# A nanobody against a Rummeliibacillus VOC family protein

The starting design was a 114-residue nanobody, modelled with all three of its CDR loops against a VOC family protein from Rummeliibacillus. All structures and binding effects described here were predicted by computer rather than measured at the bench. Residues are numbered sequentially along each chain, not by an antibody scheme.

Target sequence: MHLLSSVSVLLVSDIELARLFYQTVLSCHEVDGILFRRDCGLAIKLVQAEKIEDVKPNRNLWNVFSYVEDEERLDKLFHEAKAHGALFAYYPKIREIGDEKLKEFAIRDLDGYLIGFGLAIER

Starting nanobody: QVQLVESGGGLVQAEGSLRLSCLVSGDISNVLAMGWYRQAPGKQREFVARILLRGSTKYADSVRGRFTISKDNSKKTLYLQMGSLQPEDTAVYYCRLYRSGSYWGQGTQVTVSS

Predicted starting complex, target first:
């Protein structure tokens, strides 16, 4: 028996436009209604909101955070997203949490959802 | 750099028609869609219509059947044909370009008199 990964569910104002965003800006592909990007473990299901007012992303907190295997892959992801015109909430930075250092960046999607990417690095 | 310039607004009587234009200049790489929003005095800016690069359209319920969004790629121009106009349609109309963030024009005033 294998443990399956989780899928982040996002309520969106315009599902056609949101799908286009993840497919082009983050190079996701869709399998069985789930948008995937394997090199960063991203898996997103989009749900069309009945009312636009119901779309309420977190104010200053990730709605999705994906861990990347190493710094080289994180930097490649950052440069690819930048080339595709992503809106960055912040560029790659080092954040210390206890004994660990994290390297991370984040983008915002069209509805303002904060999508973070990062990894723990050695001190 | 992207600039959006709206035109075609004005004063029109109820049941009349107007066609708004939005000229897009600058770098349009990575554009996903274009659209129209409006803001009446004292109200929040609201969605009117948008068109994807492939032509798929979406409209706010309040304008469906009366307004038509279209684009001319060769002229880099977005259009909004507005028909059966009512005083409630009075607002500043803004062009929006969906690129990953938002680019907005400065707006064009539409005033519908009774």
């Amino acid at each position: 028996m294998h443990l399956l990964s989780s899928v982040s569910v996002l309520l969106v104002s315009d599902i056609e436009l949101a799908r286009l965003f993840y497919q082009t800006v983050l190079s996701c592909h869709e399998v069985d209604g789930i948008l995937f990007r394997r090199d960063c473990g991203l898996a997103i299901k989009l749900v069309q909101a009945e009312k636009i007012e119901d779309v309420k992303p977190n104010r200053n907190l990730w709605n999705v955070f994906s861990y990347v295997e190493d710094e080289e892959r994180l930097d490649k992801l950052f440069h690819e997203a930048k080339a595709h015109g992503a809106l960055f909430a912040y560029y790659p930075k080092i954040r210390e949490i206890g004994d660990e250092k994290l390297k991370e960046f984040a983008i915002r999607d069209l509805d303002g959802y904060l999508i973070g990417f990062g990894l723990a690095i050695e001190r | 750099q992207v600039q959006l310039v709206e035109s075609g607004g004005g004063l029109v009587q109820a049941e009349g028609s107007l066609r708004l234009s939005c000229l897009v200049s600058g770098d349009i790489s990575n554009v996903l869609a274009m659209g129209w929003y409006r803001q009446a005095p004292g109200k929040q800016r609201e969605f009117v219509a948008r068109i994807l690069l492939r032509g798929s359209t979406k409209y706010a319920d309040s304008v469906r059947g009366r307004f038509t969004i279209s684009k001319d790629n060769s002229k880099k121009t977005l259009y909004l044909q507005m028909g059966s106009l009512q005083p409630e349609d009075t607002a500043v109309y803004y062009c929006r370009l969906y690129r990953s963030g938002s680019y907005w024009g400065q707006g064009t005033q539409v005033t519908v008199s009774s």

In CDR1, Leu32 rested on the target's Leu20, Phe21 and Leu110, while Asn30 lay against His84 and hydrogen-bonded to the Ala83 backbone. In CDR2, Arg50 formed salt bridges with the target's Asp14 and Glu16, Leu52 covered Glu16 and Leu17, Ser56 hydrogen-bonded to Glu16, and Lys58 to the Ser13 backbone. In CDR3, Tyr98 lay on the target's Leu17, and Ser100 met Ala86 and Leu87 while hydrogen-bonding to the Gly85 backbone.

Each variant was built on the working design, the best up to that point, and compared with it. All mutations were in the nanobody.

## CDR3 and the target's Gly85 loop

Ser100Gly was predicted to be helpful and became the working design. Serine's hydrogen bond and packing gave way to light contact with a hollow lined by the target's Phe21, Val25, Gly85, Ala86, Leu87, Arg108 and Leu110. The binder's Tyr98 now also reached Leu110, suggesting that losing the side chain let CDR3 settle closer.

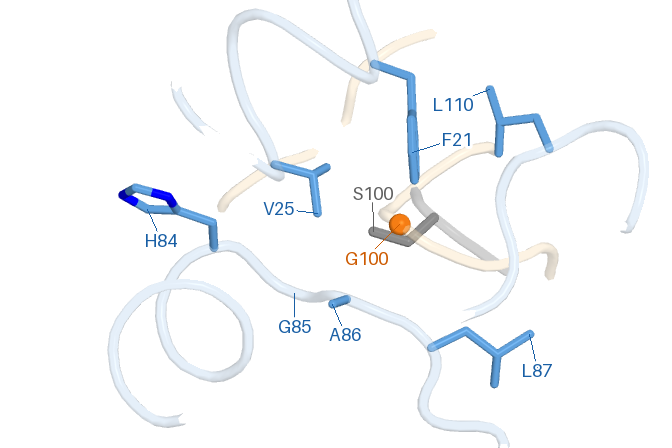
Ser100Gly beside the target's Phe21, Val25, His84 to Leu87 and Leu110, with the old side chain gray, the new one orange and target residues blue. Each close-up shows one of several predicted models, with close polar atoms joined by dashes; the discussion ignores those that don't recur across predictions.

With Gly100Tyr + Gly101Ser, predicted affinity decreased sharply. Both glycines had only grazed the target, and their replacement left no reliable pose. A tyrosine ring may have been too large for the hollow, although the two effects could not be separated.

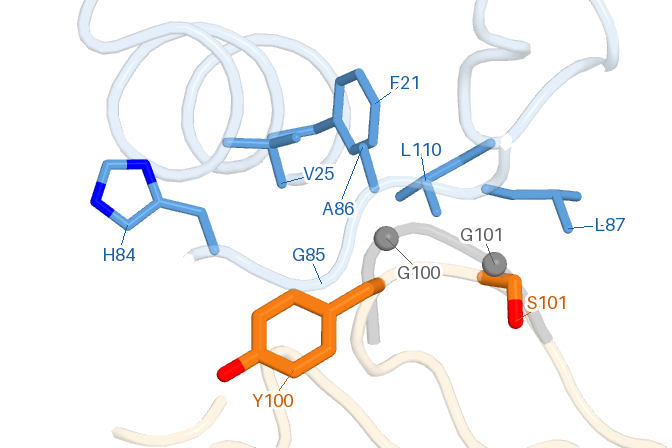
Gly100Tyr + Gly101Ser with the target's Phe21, Val25, His84 to Leu87 and Leu110.

Ala33Phe + Gly101Phe made binding far less likely, by the model. Ala33 in CDR1 had brushed the target's Leu17, and Gly101 had skimmed Gly85, Leu87 and Leu110. No convincing complex emerged, perhaps because one or both rings lacked room.

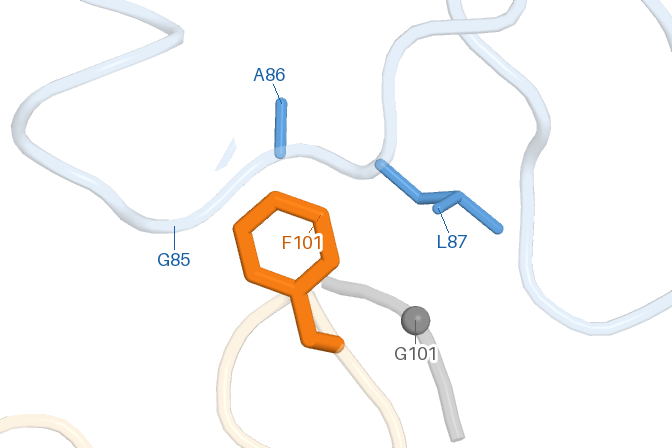
Gly101Phe beside the target's Gly85, Ala86 and Leu87.

## Around the target's Glu16 and Leu17

Computed binding went down with Leu52Ala + Arg96Ile. Alanine barely reached the target's Leu17, where leucine had covered both it and Glu16, and position 96 in CDR3 lost its faint contact with Leu110. The binder's Lys58 let go of Ser13. New packing of Leu32, Ala33 and framework Tyr37 against the target's Leu110, Leu17 and Ile52, respectively, evidently did not compensate.

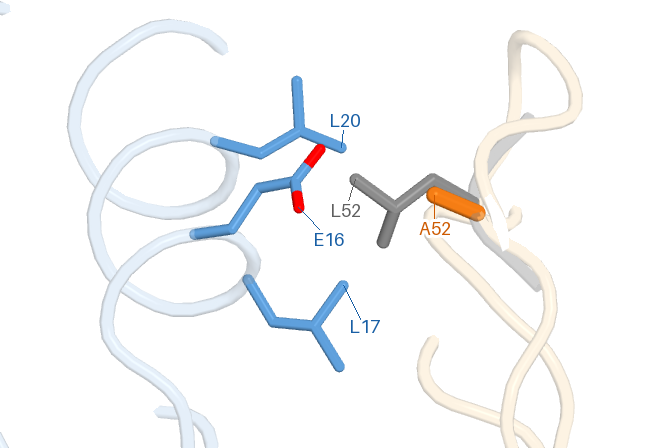
Leu52Ala with the target's Glu16, Leu17 and Leu20.

Ser56Asp + Gly100Asn was predicted to be very harmful. Aspartate lost serine's hydrogen bond to the target's Glu16, plausibly through repulsion between like charges, while Asn100 pressed against Ala86 and Leu87. The binder's Ala33 gained packing on Leu17, but Asn30 left Ala83 and His84, and Leu52 left Glu16. Either mutation could have caused this shift.

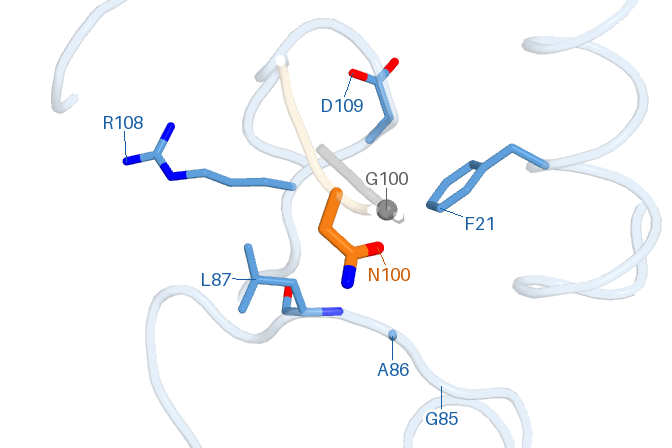
Gly100Asn near the target's Phe21, Gly85 to Leu87, Arg108 and Asp109, with the old binder laid onto the new pose.

Tyr98Phe left predicted binding essentially unchanged and was not adopted at this stage. Both rings lay on the target's Leu17 and Leu110, so the hydroxyl appeared dispensable on this nonpolar surface.

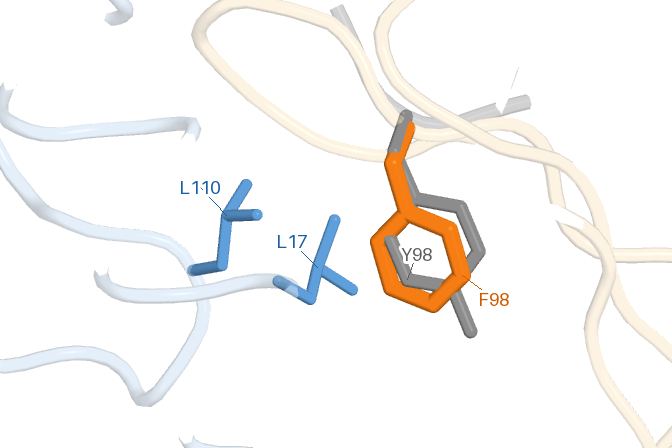
Tyr98Phe against the target's Leu17 and Leu110.

Ser56Arg was predicted to be harmless but brought no clear gain, so serine stayed. Arginine replaced the hydrogen bond to the target's Glu16 with a salt bridge and packing, while the binder's Leu52 lost contact with that glutamate. These changes may have cancelled out.

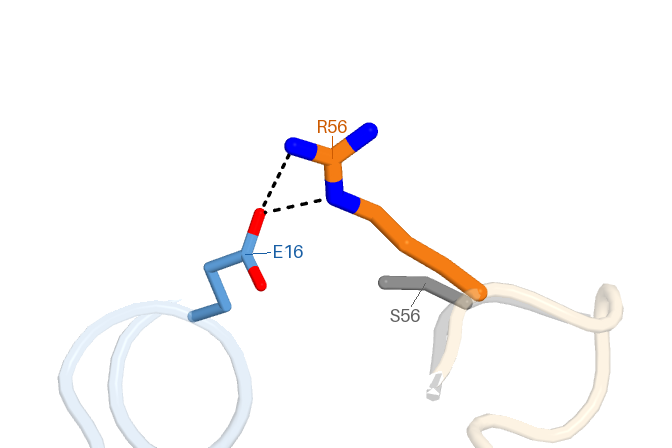
Ser56Arg beside the target's Glu16.

## The helical face and its margins

Predicted binding was greatly reduced by Leu32Asn. In the working design, this leucine sat among the target's Leu20, Phe21 and Thr24, and with asparagine there was no dependable pose. An amide is similar in size but costly to bury against nonpolar side chains, which probably explains the loss.

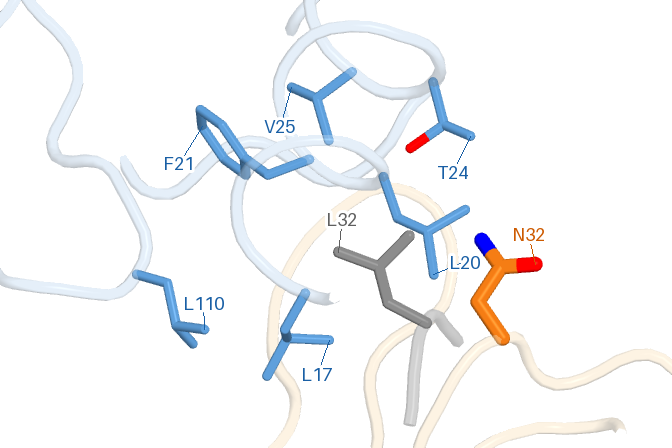
Leu32Asn with the target's Leu17, Leu20, Phe21, Thr24, Val25 and Leu110.

Gly100Phe sent computed binding steeply down. Glycine had fitted lightly between the target's Phe21, Val25 and the Gly85 loop, whereas phenylalanine could not be placed with confidence. This single mutation showed that a ring here was enough to disrupt the modelled complex, presumably by crowding.

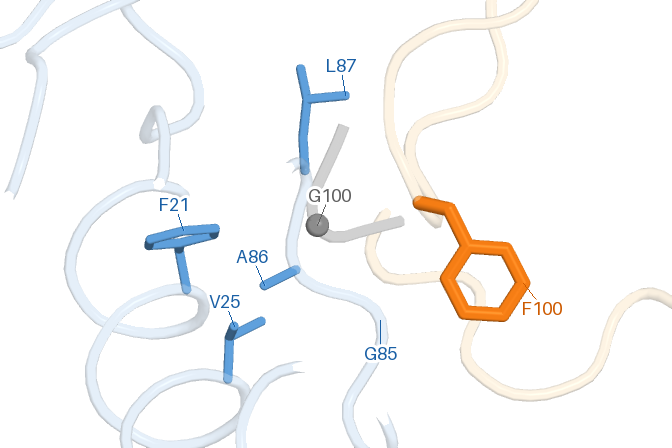
Gly100Phe with the target's Phe21, Val25, Gly85, Ala86 and Leu87.

Arg50Asn + Arg99Gln was far less likely to bind, by the model, and gave no trustworthy pose. Arg50 had paired with the target's Asp14 and Glu16, while Arg99 had only brushed Gly85. Losing the salt bridges seemed the likelier cause, but neither mutation was tested alone.

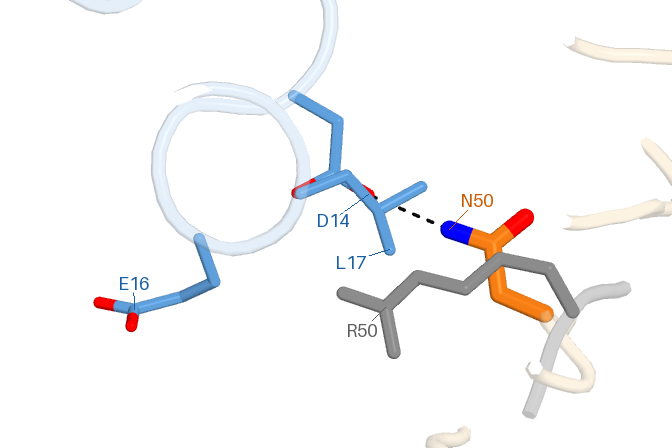
Arg50Asn near the target's Asp14, Glu16 and Leu17.

Predicted affinity held about level with Asn30Phe, which was not retained. The ring gave up the hydrogen bond to the target's Ala83, kept contact with His84 and added Thr24, while the binder's Leu52 gained Leu20. Packing apparently could stand in for polar contact here.

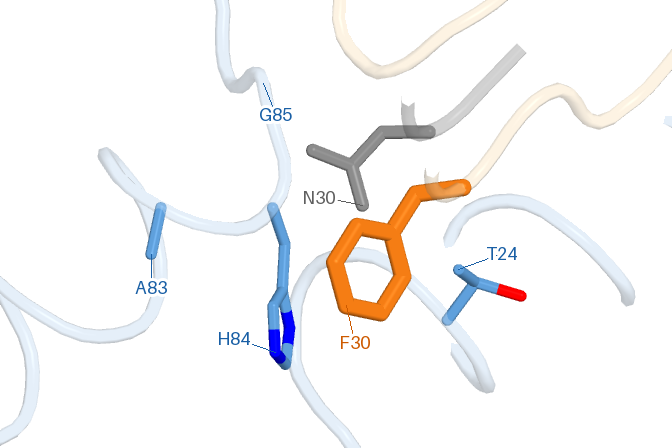
Asn30Phe beside the target's Thr24, Ala83, His84 and Gly85.

## The backbone from Ala83 to Gly85 and the neighbouring leucines

Tyr98Phe + Gly101Arg improved predicted binding and became the working design. Phe98 kept tyrosine's contacts. Arg101 lay on the target's Leu87, which glycine had only skimmed, and made a backbone-to-backbone hydrogen bond with Gly85. The binder's Gly100 paired likewise with His84, and Arg99 took over from Asn30 in bonding to the Ala83 backbone. The target's Leu20 passed from Leu32 to Leu52. Since Tyr98Phe alone had been neutral, the gain probably came from position 101 and the closer backbone pairing.

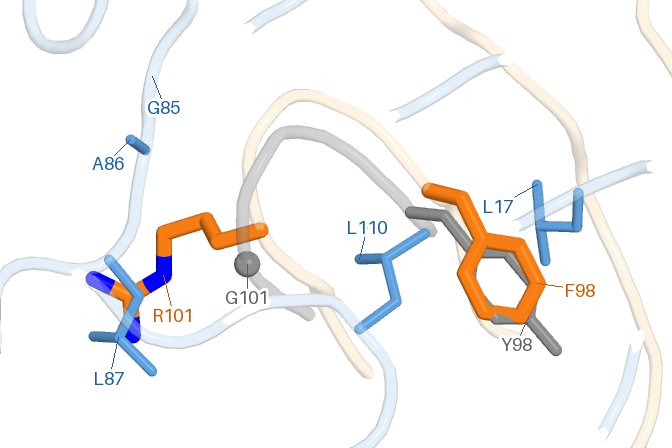
Tyr98Phe + Gly101Arg with the target's Leu17, Gly85 to Leu87 and Leu110.

Leu32Val caused a large decrease in predicted affinity. The shorter, branched side chain still touched the target's Thr24 but no longer reached Phe21. The binder's Leu52 also came away from Glu16 and Leu17, and Arg99 from Ala83. Nonpolar character was apparently insufficient without leucine's reach and shape.

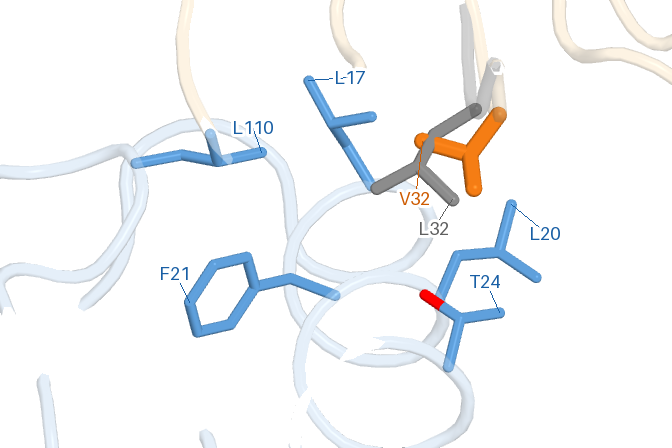
Leu32Val with the target's Leu17, Leu20, Phe21, Thr24 and Leu110.

For Leu52Ile + Arg101Leu, computed binding went far down. Isoleucine kept the target's Glu16 but lost Leu17 and Leu20. Leu101 still lay on Leu87, yet the CDR3 hydrogen bonds to Ala83, His84 and Gly85 disappeared, as did the contact of the binder's Leu32 with Thr24. Either substitution may have unseated the loops.

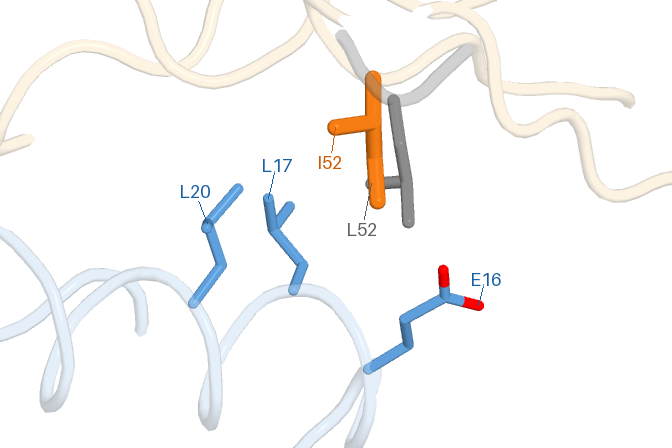
Leu52Ile with the target's Glu16, Leu17 and Leu20.

Predicted affinity increased with Leu53Asn + Arg101Ser, and both mutations were carried forward. Position 53 in CDR2 had no lasting target contact before or after. Ser101 preserved the backbone pairing with the target's Gly85 and the packing on Leu87, and added a side-chain hydrogen bond to the Gly85 backbone. The binder's Asn30 hydrogen-bonded to His84, Arg99 settled against that histidine, and Leu32 regained Leu20, although Arg50 lost Glu16. Serine's short polar side chain offered a plausible explanation, but its contribution was not isolated.

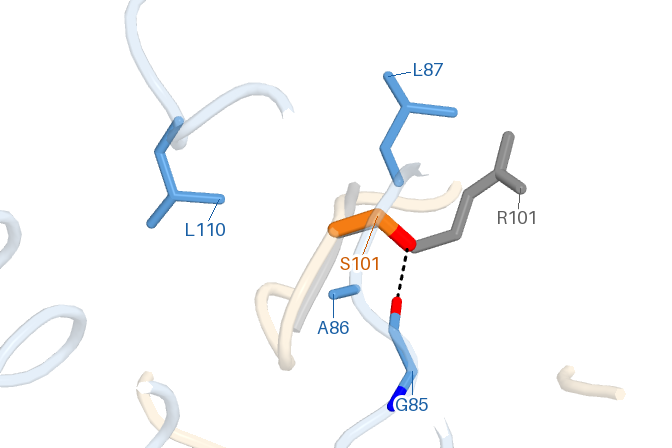
Arg101Ser beside the target's Gly85, Ala86, Leu87 and Leu110.

Gly100Ala was predicted to be harmful. Alanine packed against the target's Val25, His84, Gly85 and Ala86, but the backbone hydrogen bond to His84 was lost. So were the Asn30 hydrogen bond to His84 and the Arg99 contacts with Ala83 and His84. Even a methyl group seemed to hold CDR3 away from the target's backbone.

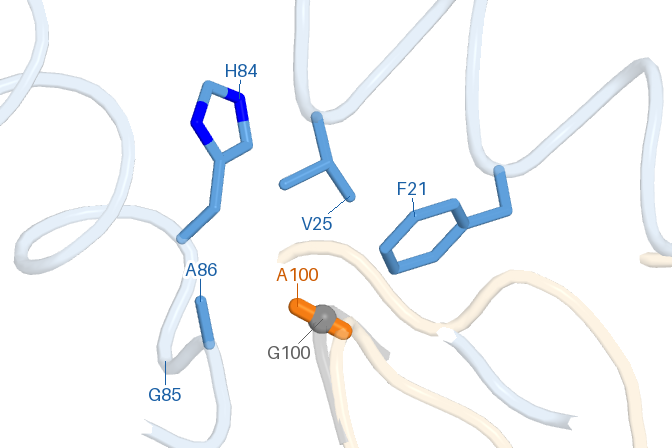
Gly100Ala with the target's Phe21, Val25, His84, Gly85 and Ala86.

## The assembled interface

The best design overall was Leu53Asn + Tyr98Phe + Ser100Gly + Gly101Ser, relative to the start. Its interface was modelled with confidence, and its predicted binding was greatly improved.

Final nanobody: QVQLVESGGGLVQAEGSLRLSCLVSGDISNVLAMGWYRQAPGKQREFVARILNRGSTKYADSVRGRFTISKDNSKKTLYLQMGSLQPEDTAVYYCRLFRGSSYWGQGTQVTVSS

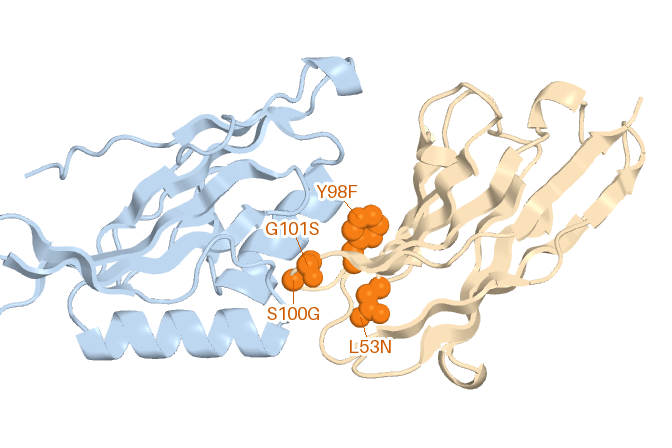
The whole final complex, with the target pale blue, the binder pale orange and side chains differing from the start as orange spheres.

Against this target, the predictions favored a CDR3 lying close along the backbone from Ala83 to Gly85. That arrangement used Arg99, glycine at 100 and a polar residue at 101, with serine in the best design. Every side chain tried at 100 accompanied weaker computed binding than glycine.

On the target's nonpolar face, they favored leucine at binder position 32 against Leu20, Phe21 and Thr24, leucine at 52 against Leu17, and either aromatic residue tested at 98 across Leu17 and Leu110. At the acidic edge, they supported keeping Arg50 by Asp14, a hydrogen-bond donor at 56 by Glu16, and Lys58 by Ser13. Position 30 tolerated either an amide or a ring.

The clearest changes to avoid were any side chain at 100 and a shorter or polar residue at 32. Paired mutations also cautioned, less conclusively, against replacing Leu52 or Arg50, placing an acid at 56, or adding nonpolar bulk at 33 or 101.